The target is a Pseudomonas protein annotated as a DNA-cytosine methyltransferase, and the sequence used may be a single domain of it.

Target sequence: MDWIKAKDFDKASQAFTAFLRKYPNSSYAGNAQYWLGEVNLAKGDLQGAGQAFAKVSQQYPKHAKVPDSLYKLADVERRLGHTDKVKGILQQVVAQYPGTSAAQLAQRDPQRL

Starting binder, an 86-residue minibinder: MSEKEEKEEEHEVHRAALYVALRLFLPRKVAENGLTSEEALRFLRKLMRRFKRFAREHFEGDEERAREATEIIEAAFDEVFAEIRR

Predicted starting complex, target first:
């Protein structure tokens, strides 16, 4: 396990990317795509994080991680200063994924309004 | 591609996800509780022992998985300790 010894987000992201390349139709592909977004966010790569989170809903629209990934995408757009996109995403999460943790967070977020 | 290869790659993804999740969760938890550096180090050492114990109990009978999980937990916590000491 090379990435554990390196303690390196880049190696973790390589594991996610390799899995997505080899097994794009795996039931776990949506999870891998979500965590790729999280690791990009941790590295400060806002553009890469946004692209990764957006792909969860675009490529795995039925996956359980879709509401969480949309909420994280809103967080990325907020950091990028894209206020109109944040509002639209939060409204989508509340409307389309009621009862999820992401929807509860989106309902409380003042930028939804 | 074999089902065994896919399961091993999936497990690698789970291990990477655990590492990333811990690296993100722990500093947030310290910040939310308003801990000083000394308090944060004590809190995290206790928490690491609990996570390692849980991993061993969860994977009881599977020493390889238990070892892998504890190694990941240690690696993530060590990075957070270093961040706090900086």

The site is a largely helical surface rich in aromatic residues. The binder's first helix lies across target Trp3, Phe9, Phe16, Phe19, Tyr23, Tyr28 and Trp35, while its third helix reaches target Met1, Ile4 and Lys7. All structures and outcomes here are computed, and no binding has been measured. Each variant is built on and compared with the best design so far, the incumbent, and substitutions always refer to the binder.

E6Y+Y19H+E68F alters three contacts of the starting design. Binder Glu6 packs against target Tyr23 and forms a backbone hydrogen bond with it, binder Tyr19 lies against target Trp3, Lys7 and Phe9, and binder Glu68 touches target Met1. The result is a large predicted loss. No reliable pose emerges, so the new contacts are unknown and no single substitution can be blamed.

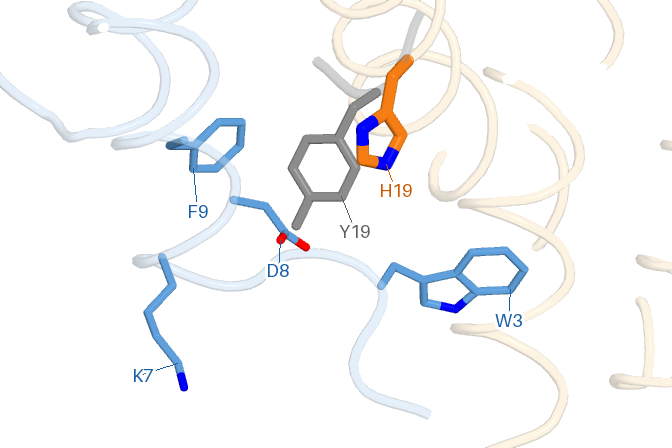
Y19H beside target Trp3, Lys7, Asp8 and Phe9, with the old side chain gray, the new one orange and target residues blue. Dashes in these pictures mark polar contacts in a single prediction; only those that persist from model to model count as bonds in the text.

A75Y enlarges a third-helix alanine that only grazes target Ile4 and Lys7. It is predicted to be harmless, without benefit, and is not kept. The tyrosine hydrogen-bonds to target Asp8, but binder Glu79 now lies near that same acidic residue, and binder Tyr19 loses target Trp3. These effects may cancel.

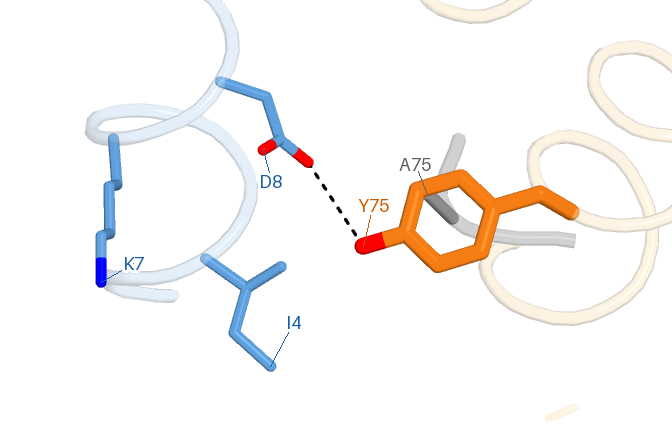
A75Y with target Ile4, Lys7 and Asp8.

E6M+L24F+E71L replaces binder Glu6, on target Tyr23; binder Leu24, on target Glu38 and Ala42; and binder Glu71, at the fringe of target Ile4. The combination is predicted to be harmful. The complex cannot be modelled with confidence, which leaves the cause open, but added hydrophobic surface is evidently not sufficient.

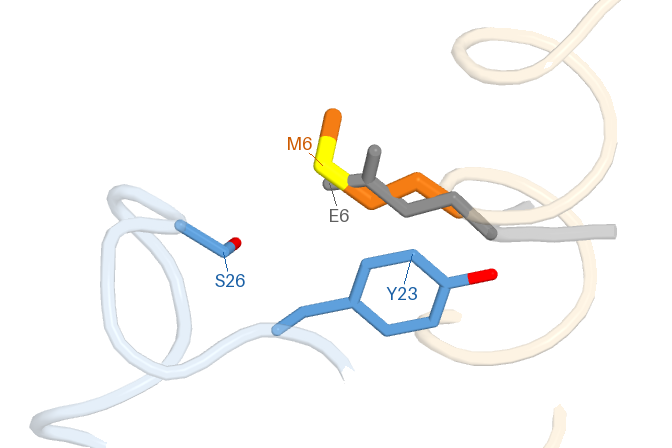
E6M with target Tyr23 and Ser26.

In E9M+E68I+A75W, the outgoing Glu9 packs against target Phe19 and Tyr23 and forms a salt bridge with target Lys22. Binder Glu68 touches target Met1, and binder Ala75 skims target Ile4 and Lys7. A predicted loss follows. Binder Met9 keeps both rings and adds target Ala18 but cannot form the salt bridge, binder Trp75 rests on target Ile4 and Lys5, and binder Ile68 finds no lasting partner. Binder Ala17 loses target Phe16 and binder Tyr19 loses target Trp3, suggesting that the first helix sits less well.

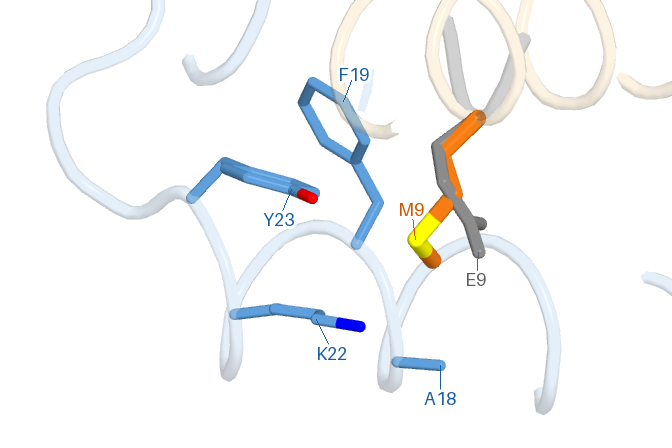
E9M with target Ala18, Phe19, Lys22 and Tyr23.

E71P puts proline in the third helix, at a glutamate that scarcely reaches target Ile4. The prediction is essentially unchanged, and the starting design remains the incumbent. The contact stays marginal. Proline usually disrupts helices, so this tolerance may be peculiar to the position.

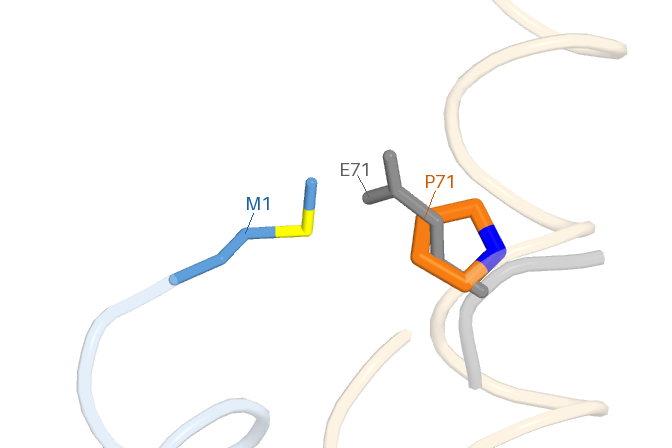
E71P with target Met1.

A21Y+I72M changes binder Ala21, which rests on target Trp35, and binder Ile72, which rests on target Ile4. The pair is predicted to be very harmful and yields no dependable pose. Tyrosine may not fit where a methyl group meets the tryptophan ring, although the methionine could also contribute.

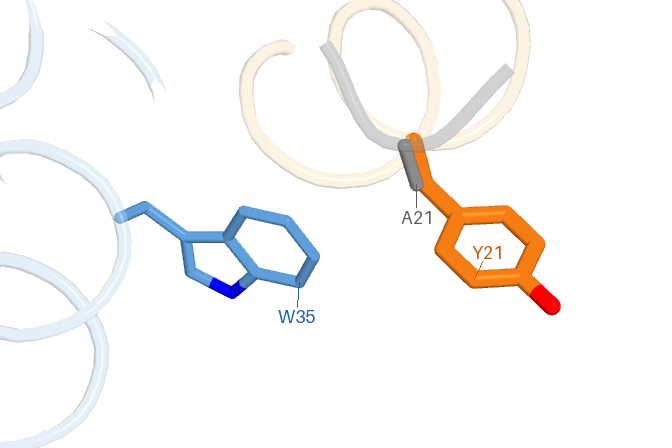
A21Y with target Trp35.

E9A+R15S shortens two charged residues: binder Glu9, with its packing on target Phe19 and Tyr23 and its salt bridge to target Lys22, and binder Arg15, which touches target Met1. This is a predicted gain, and the variant becomes the incumbent. Binder Ala9 retains both aromatic contacts without the salt bridge, binder Ser15 meets target Trp3, and binder Glu10 gains a hydrogen bond to target Ser26. Shorter side chains, at least one of them, may let the helix settle more closely against the target.

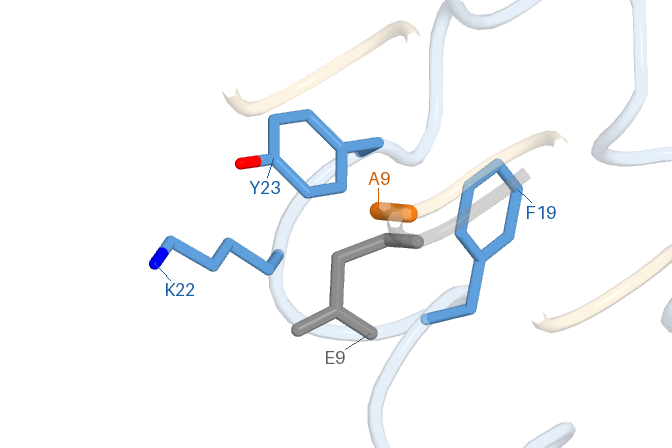
E9A with target Phe19, Lys22 and Tyr23.

H14E+A16Y+A75Y acts on binder His14, against target Tyr28; binder Ala16, against target Trp3 and Phe16; and binder Ala75, just within reach of target Ile4. The set is predicted to be helpful and is carried forward. Binder Glu14 still packs on target Tyr28, while binder Tyr16 keeps the alanine's partners and adds target Lys11, Ala12 and Ala15. Binder Tyr75 lies on target Ile4 and Lys5 and hydrogen-bonds to their backbone, and binder Leu24 gains target Phe9. The rings plausibly fill space the alanines left open. A75Y alone was neutral on the starting design, but it makes different contacts here, so the credit cannot be divided.

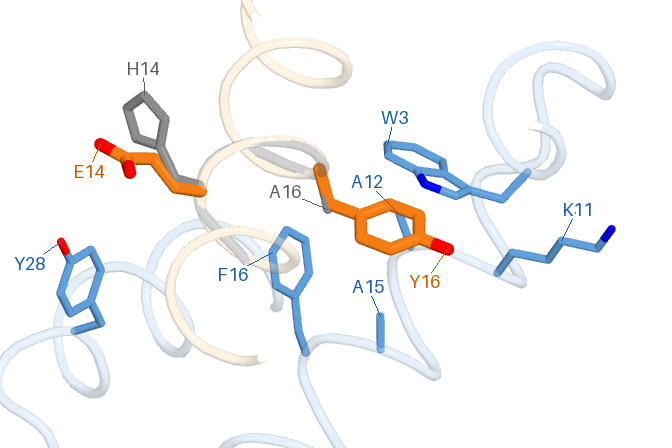
A16Y and H14E with target Trp3, Lys11, Ala12, Ala15, Phe16 and Tyr28.

L35I+E83A involves a loop leucine and a third-helix glutamate, neither in persistent contact with the target. The outcome is a predicted loss. The new residues also stay clear of the target, although binder Tyr16 gains target Lys7 and binder Glu71 gains target Ile4. The contacts do not explain the loss, which may arise within the binder's fold.

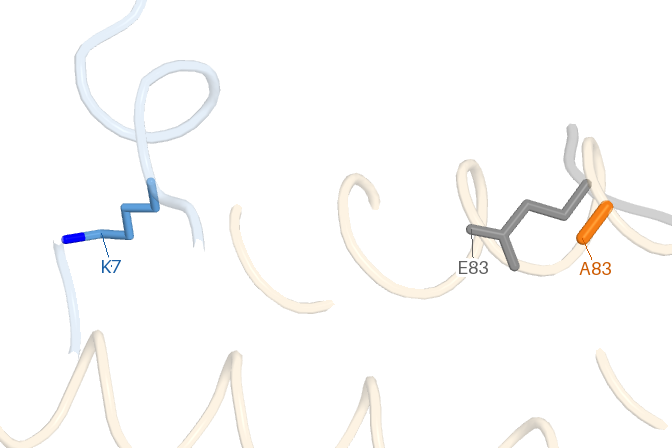
E83A with target Lys7.

E6D removes one methylene from the glutamate that packs against target Tyr23. It is predicted to be harmful. The aspartate nevertheless keeps that packing and hydrogen-bonds to the tyrosine, binder Met1 reaches target Lys22, and binder Glu14 hydrogen-bonds to target Tyr28. These additions offer no explanation, but aspartate's lower helix propensity might.

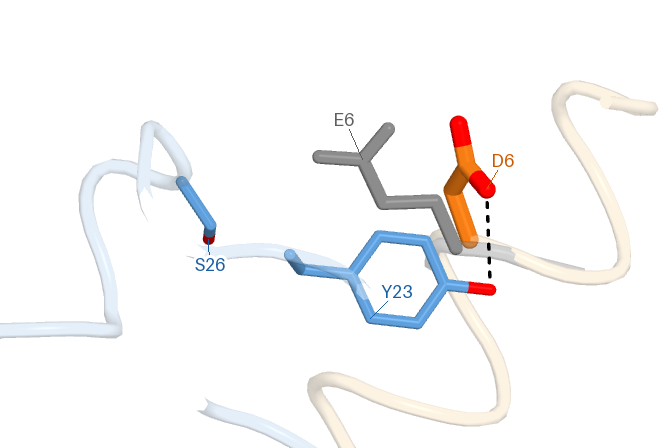
E6D with target Tyr23 and Ser26.

R23M exchanges the arginine lying on target Phe9 for an uncharged chain. The substitution is predicted to be harmless, and the incumbent stands. Methionine packs against the same ring, suggesting that this contact depends on the arginine's hydrocarbon stem more than its charge.

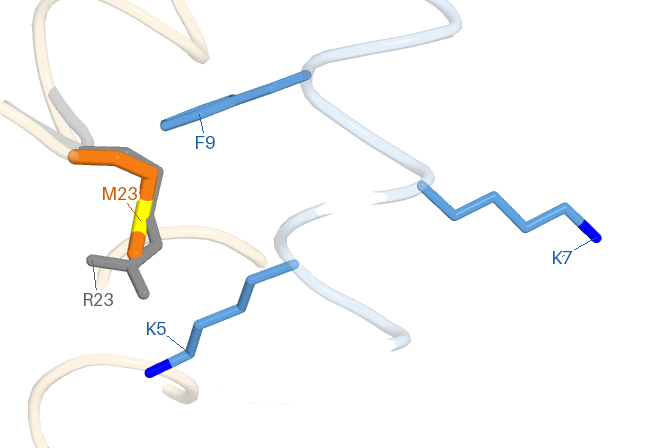
R23M with target Lys5, Lys7 and Phe9.

R86Q changes the binder's C-terminal residue, which has no regular partner on the target. The predicted effect is neutral, and it is not adopted. Glutamine likewise stays away from the interface, so the charge here probably matters little.

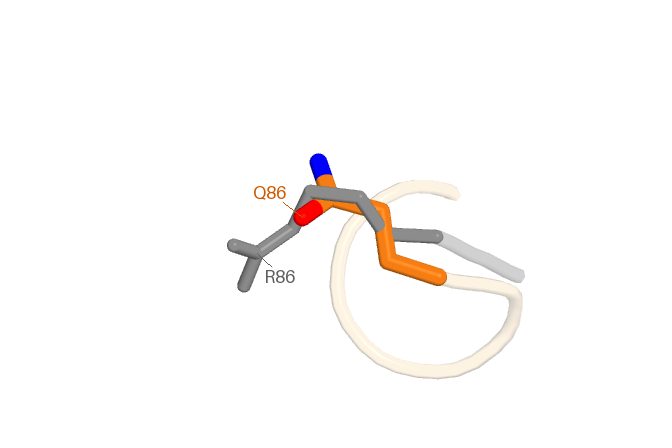
R86Q, with no target residue near enough to be drawn.

F51R+E79S replaces binder Phe51, a second-helix residue away from the target, and binder Glu79, which packs against target Lys7. The pair brings a predicted loss. Neither new residue holds a target contact, though binder Glu14 gains a hydrogen bond to target Asn31, and binder Leu24 and Phe25 pick up target Ala42 and Trp35, respectively. Removing an acid from beside the lysine may be costly, as may putting a charge where phenylalanine could support the binder's core.

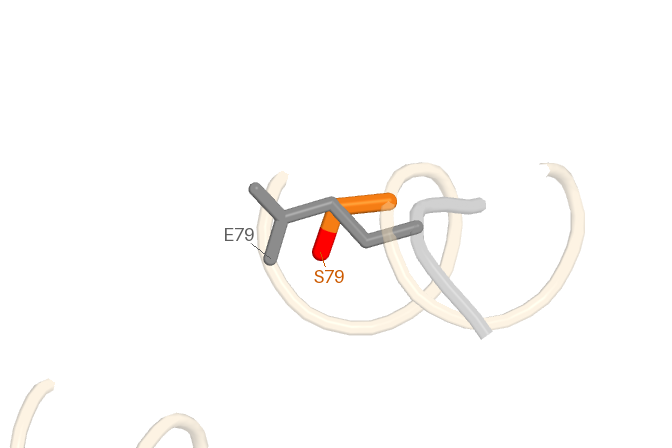
E79S, with the old binder laid onto the new pose and no target residue near enough to be drawn.

E68F, now tested alone, replaces a glutamate that only brushes target Met1. It is predicted to be harmless and is not retained. The ring makes equally little contact. This suggests that the earlier large loss with E6Y+Y19H+E68F came from the first-helix substitutions, although the background differs.

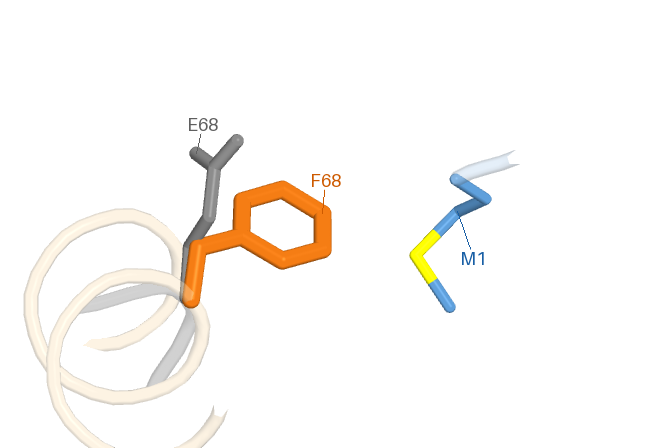
E68F with target Met1.

R23M+N33G+E74D combines the change at binder Arg23, on target Phe9, with changes at two helical residues that make no sustained target contact. The predicted loss is large. Binder Met23 still covers target Phe9, binder Gly33 and Asp74 remain outside the interface, and binder Met1 gains target Tyr23. Since R23M alone was neutral, suspicion falls on the glycine and aspartate, both poorer helix formers than the residues they replace.

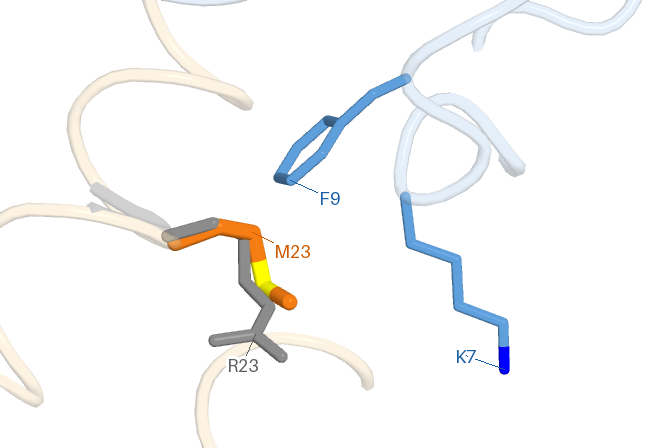
R23M with target Lys7 and Phe9.

E83L makes a third-helix residue hydrophobic at a position with no stable target contact. Neither a gain nor a loss is predicted, and the incumbent is unchanged. Leucine also fails to engage the target. The tolerance hints that L35I drove the loss with L35I+E83A, though alanine at position 83 was not tested alone.

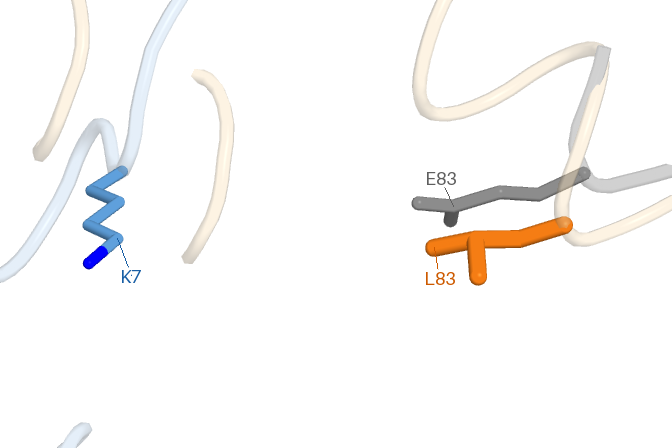
E83L with target Lys7.

Y16H places a smaller ring where binder Tyr16 contacts target Trp3, Lys11, Ala12, Ala15 and Phe16. It is predicted to be helpful and gives a new incumbent. Histidine trades target Trp3 for target Lys7 and keeps the other partners, while binder Ile72 now packs against target Trp3. The imidazole may fill this space better than alanine while crowding the tryptophan less than tyrosine does.

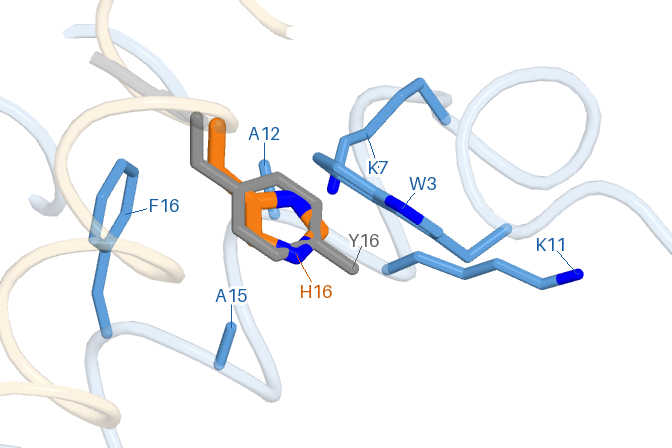
Y16H with target Trp3, Lys7, Lys11, Ala12, Ala15 and Phe16.

E6D+A17L shortens binder Glu6, on target Tyr23, and enlarges binder Ala17, which sits against target Phe16 and Trp35. The variant is predicted to be very harmful, and its pose is too uncertain to read. E6D alone gave a smaller loss and kept a defined interface, so leucine probably adds to the damage by crowding the two rings.

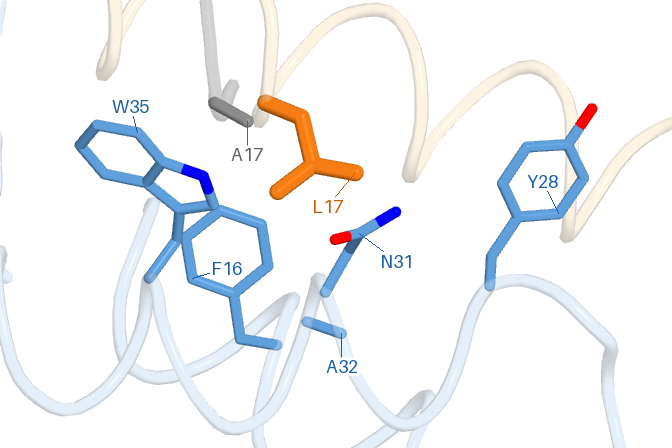
A17L with target Phe16, Tyr28, Asn31, Ala32 and Trp35.

A21G+R86Q strips the methyl group that rests on target Trp35 and again alters the binder's noncontacting C-terminus. The result is a predicted loss. Binder Gly21 hardly reaches the tryptophan, and binder Gln86 remains free. Binder His16, Ala17 and Ile72 lose target Lys7, Phe16 and Trp3, respectively. With R86Q previously neutral, glycine is the likely cause, through reduced packing and a more flexible helix.

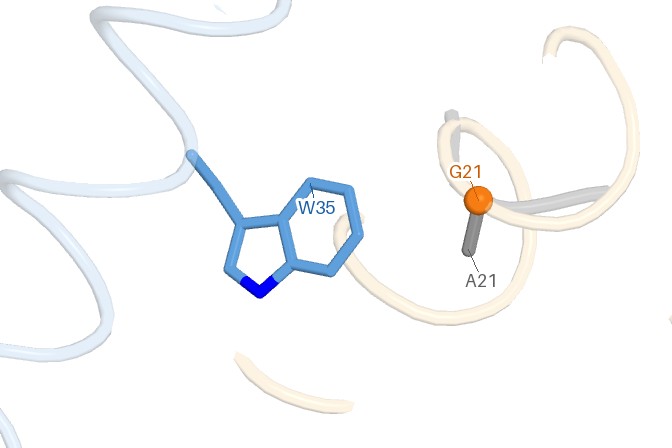
A21G with target Trp35.

The best design is therefore the one reached with Y16H. Relative to the start it carries E9A+H14E+R15S+A16H+A75Y, a large predicted gain, and its interface is modelled with confidence.

Final binder: MSEKEEKEAEHEVESHALYVALRLFLPRKVAENGLTSEEALRFLRKLMRRFKRFAREHFEGDEERAREATEIIEYAFDEVFAEIRR

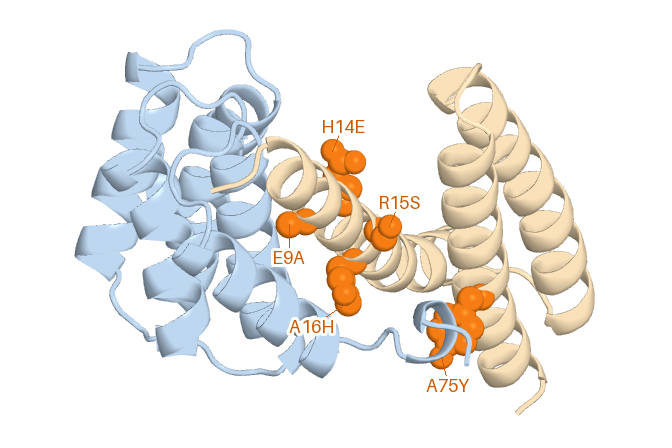
The whole final complex, with the target pale blue, the binder pale orange and side chains that differ from the start as orange spheres.

The predictions favor a first helix that fits closely against the target's aromatic residues. Binder Ala9 and Val13 cover target Phe19, binder Ala17 and Ala21 lie on target Trp35, and binder Val20 spans target Phe9, Trp35 and Val39. Alanine appears to suit positions 17 and 21: variants with larger residues there lose a reliable pose, and glycine at 21 loses packing, although each was tested with another substitution. Position 16 has room for a ring beside target Ala12, Ala15 and Phe16, with histidine preferred to tyrosine. Binder Tyr19, Arg23 and Leu24 surround target Phe9, where methionine serves as well as arginine at position 23.

At the edges, the predictions favor glutamate over aspartate at binder position 6 and accommodate short residues at 9 and 15, with no need for the salt bridge to target Lys22. On the third helix, binder Ile72 covers target Trp3 and Ile4, and binder Tyr75 offers packing and a hydrogen bond to the backbone of target Lys5. Hydrophobic residues at the marginal positions 68 and 83 bring no predicted benefit. The changes to avoid are added bulk against target Trp35, glycine or aspartate within the helices, and substitutions that may disturb the binder's fold, even away from the interface.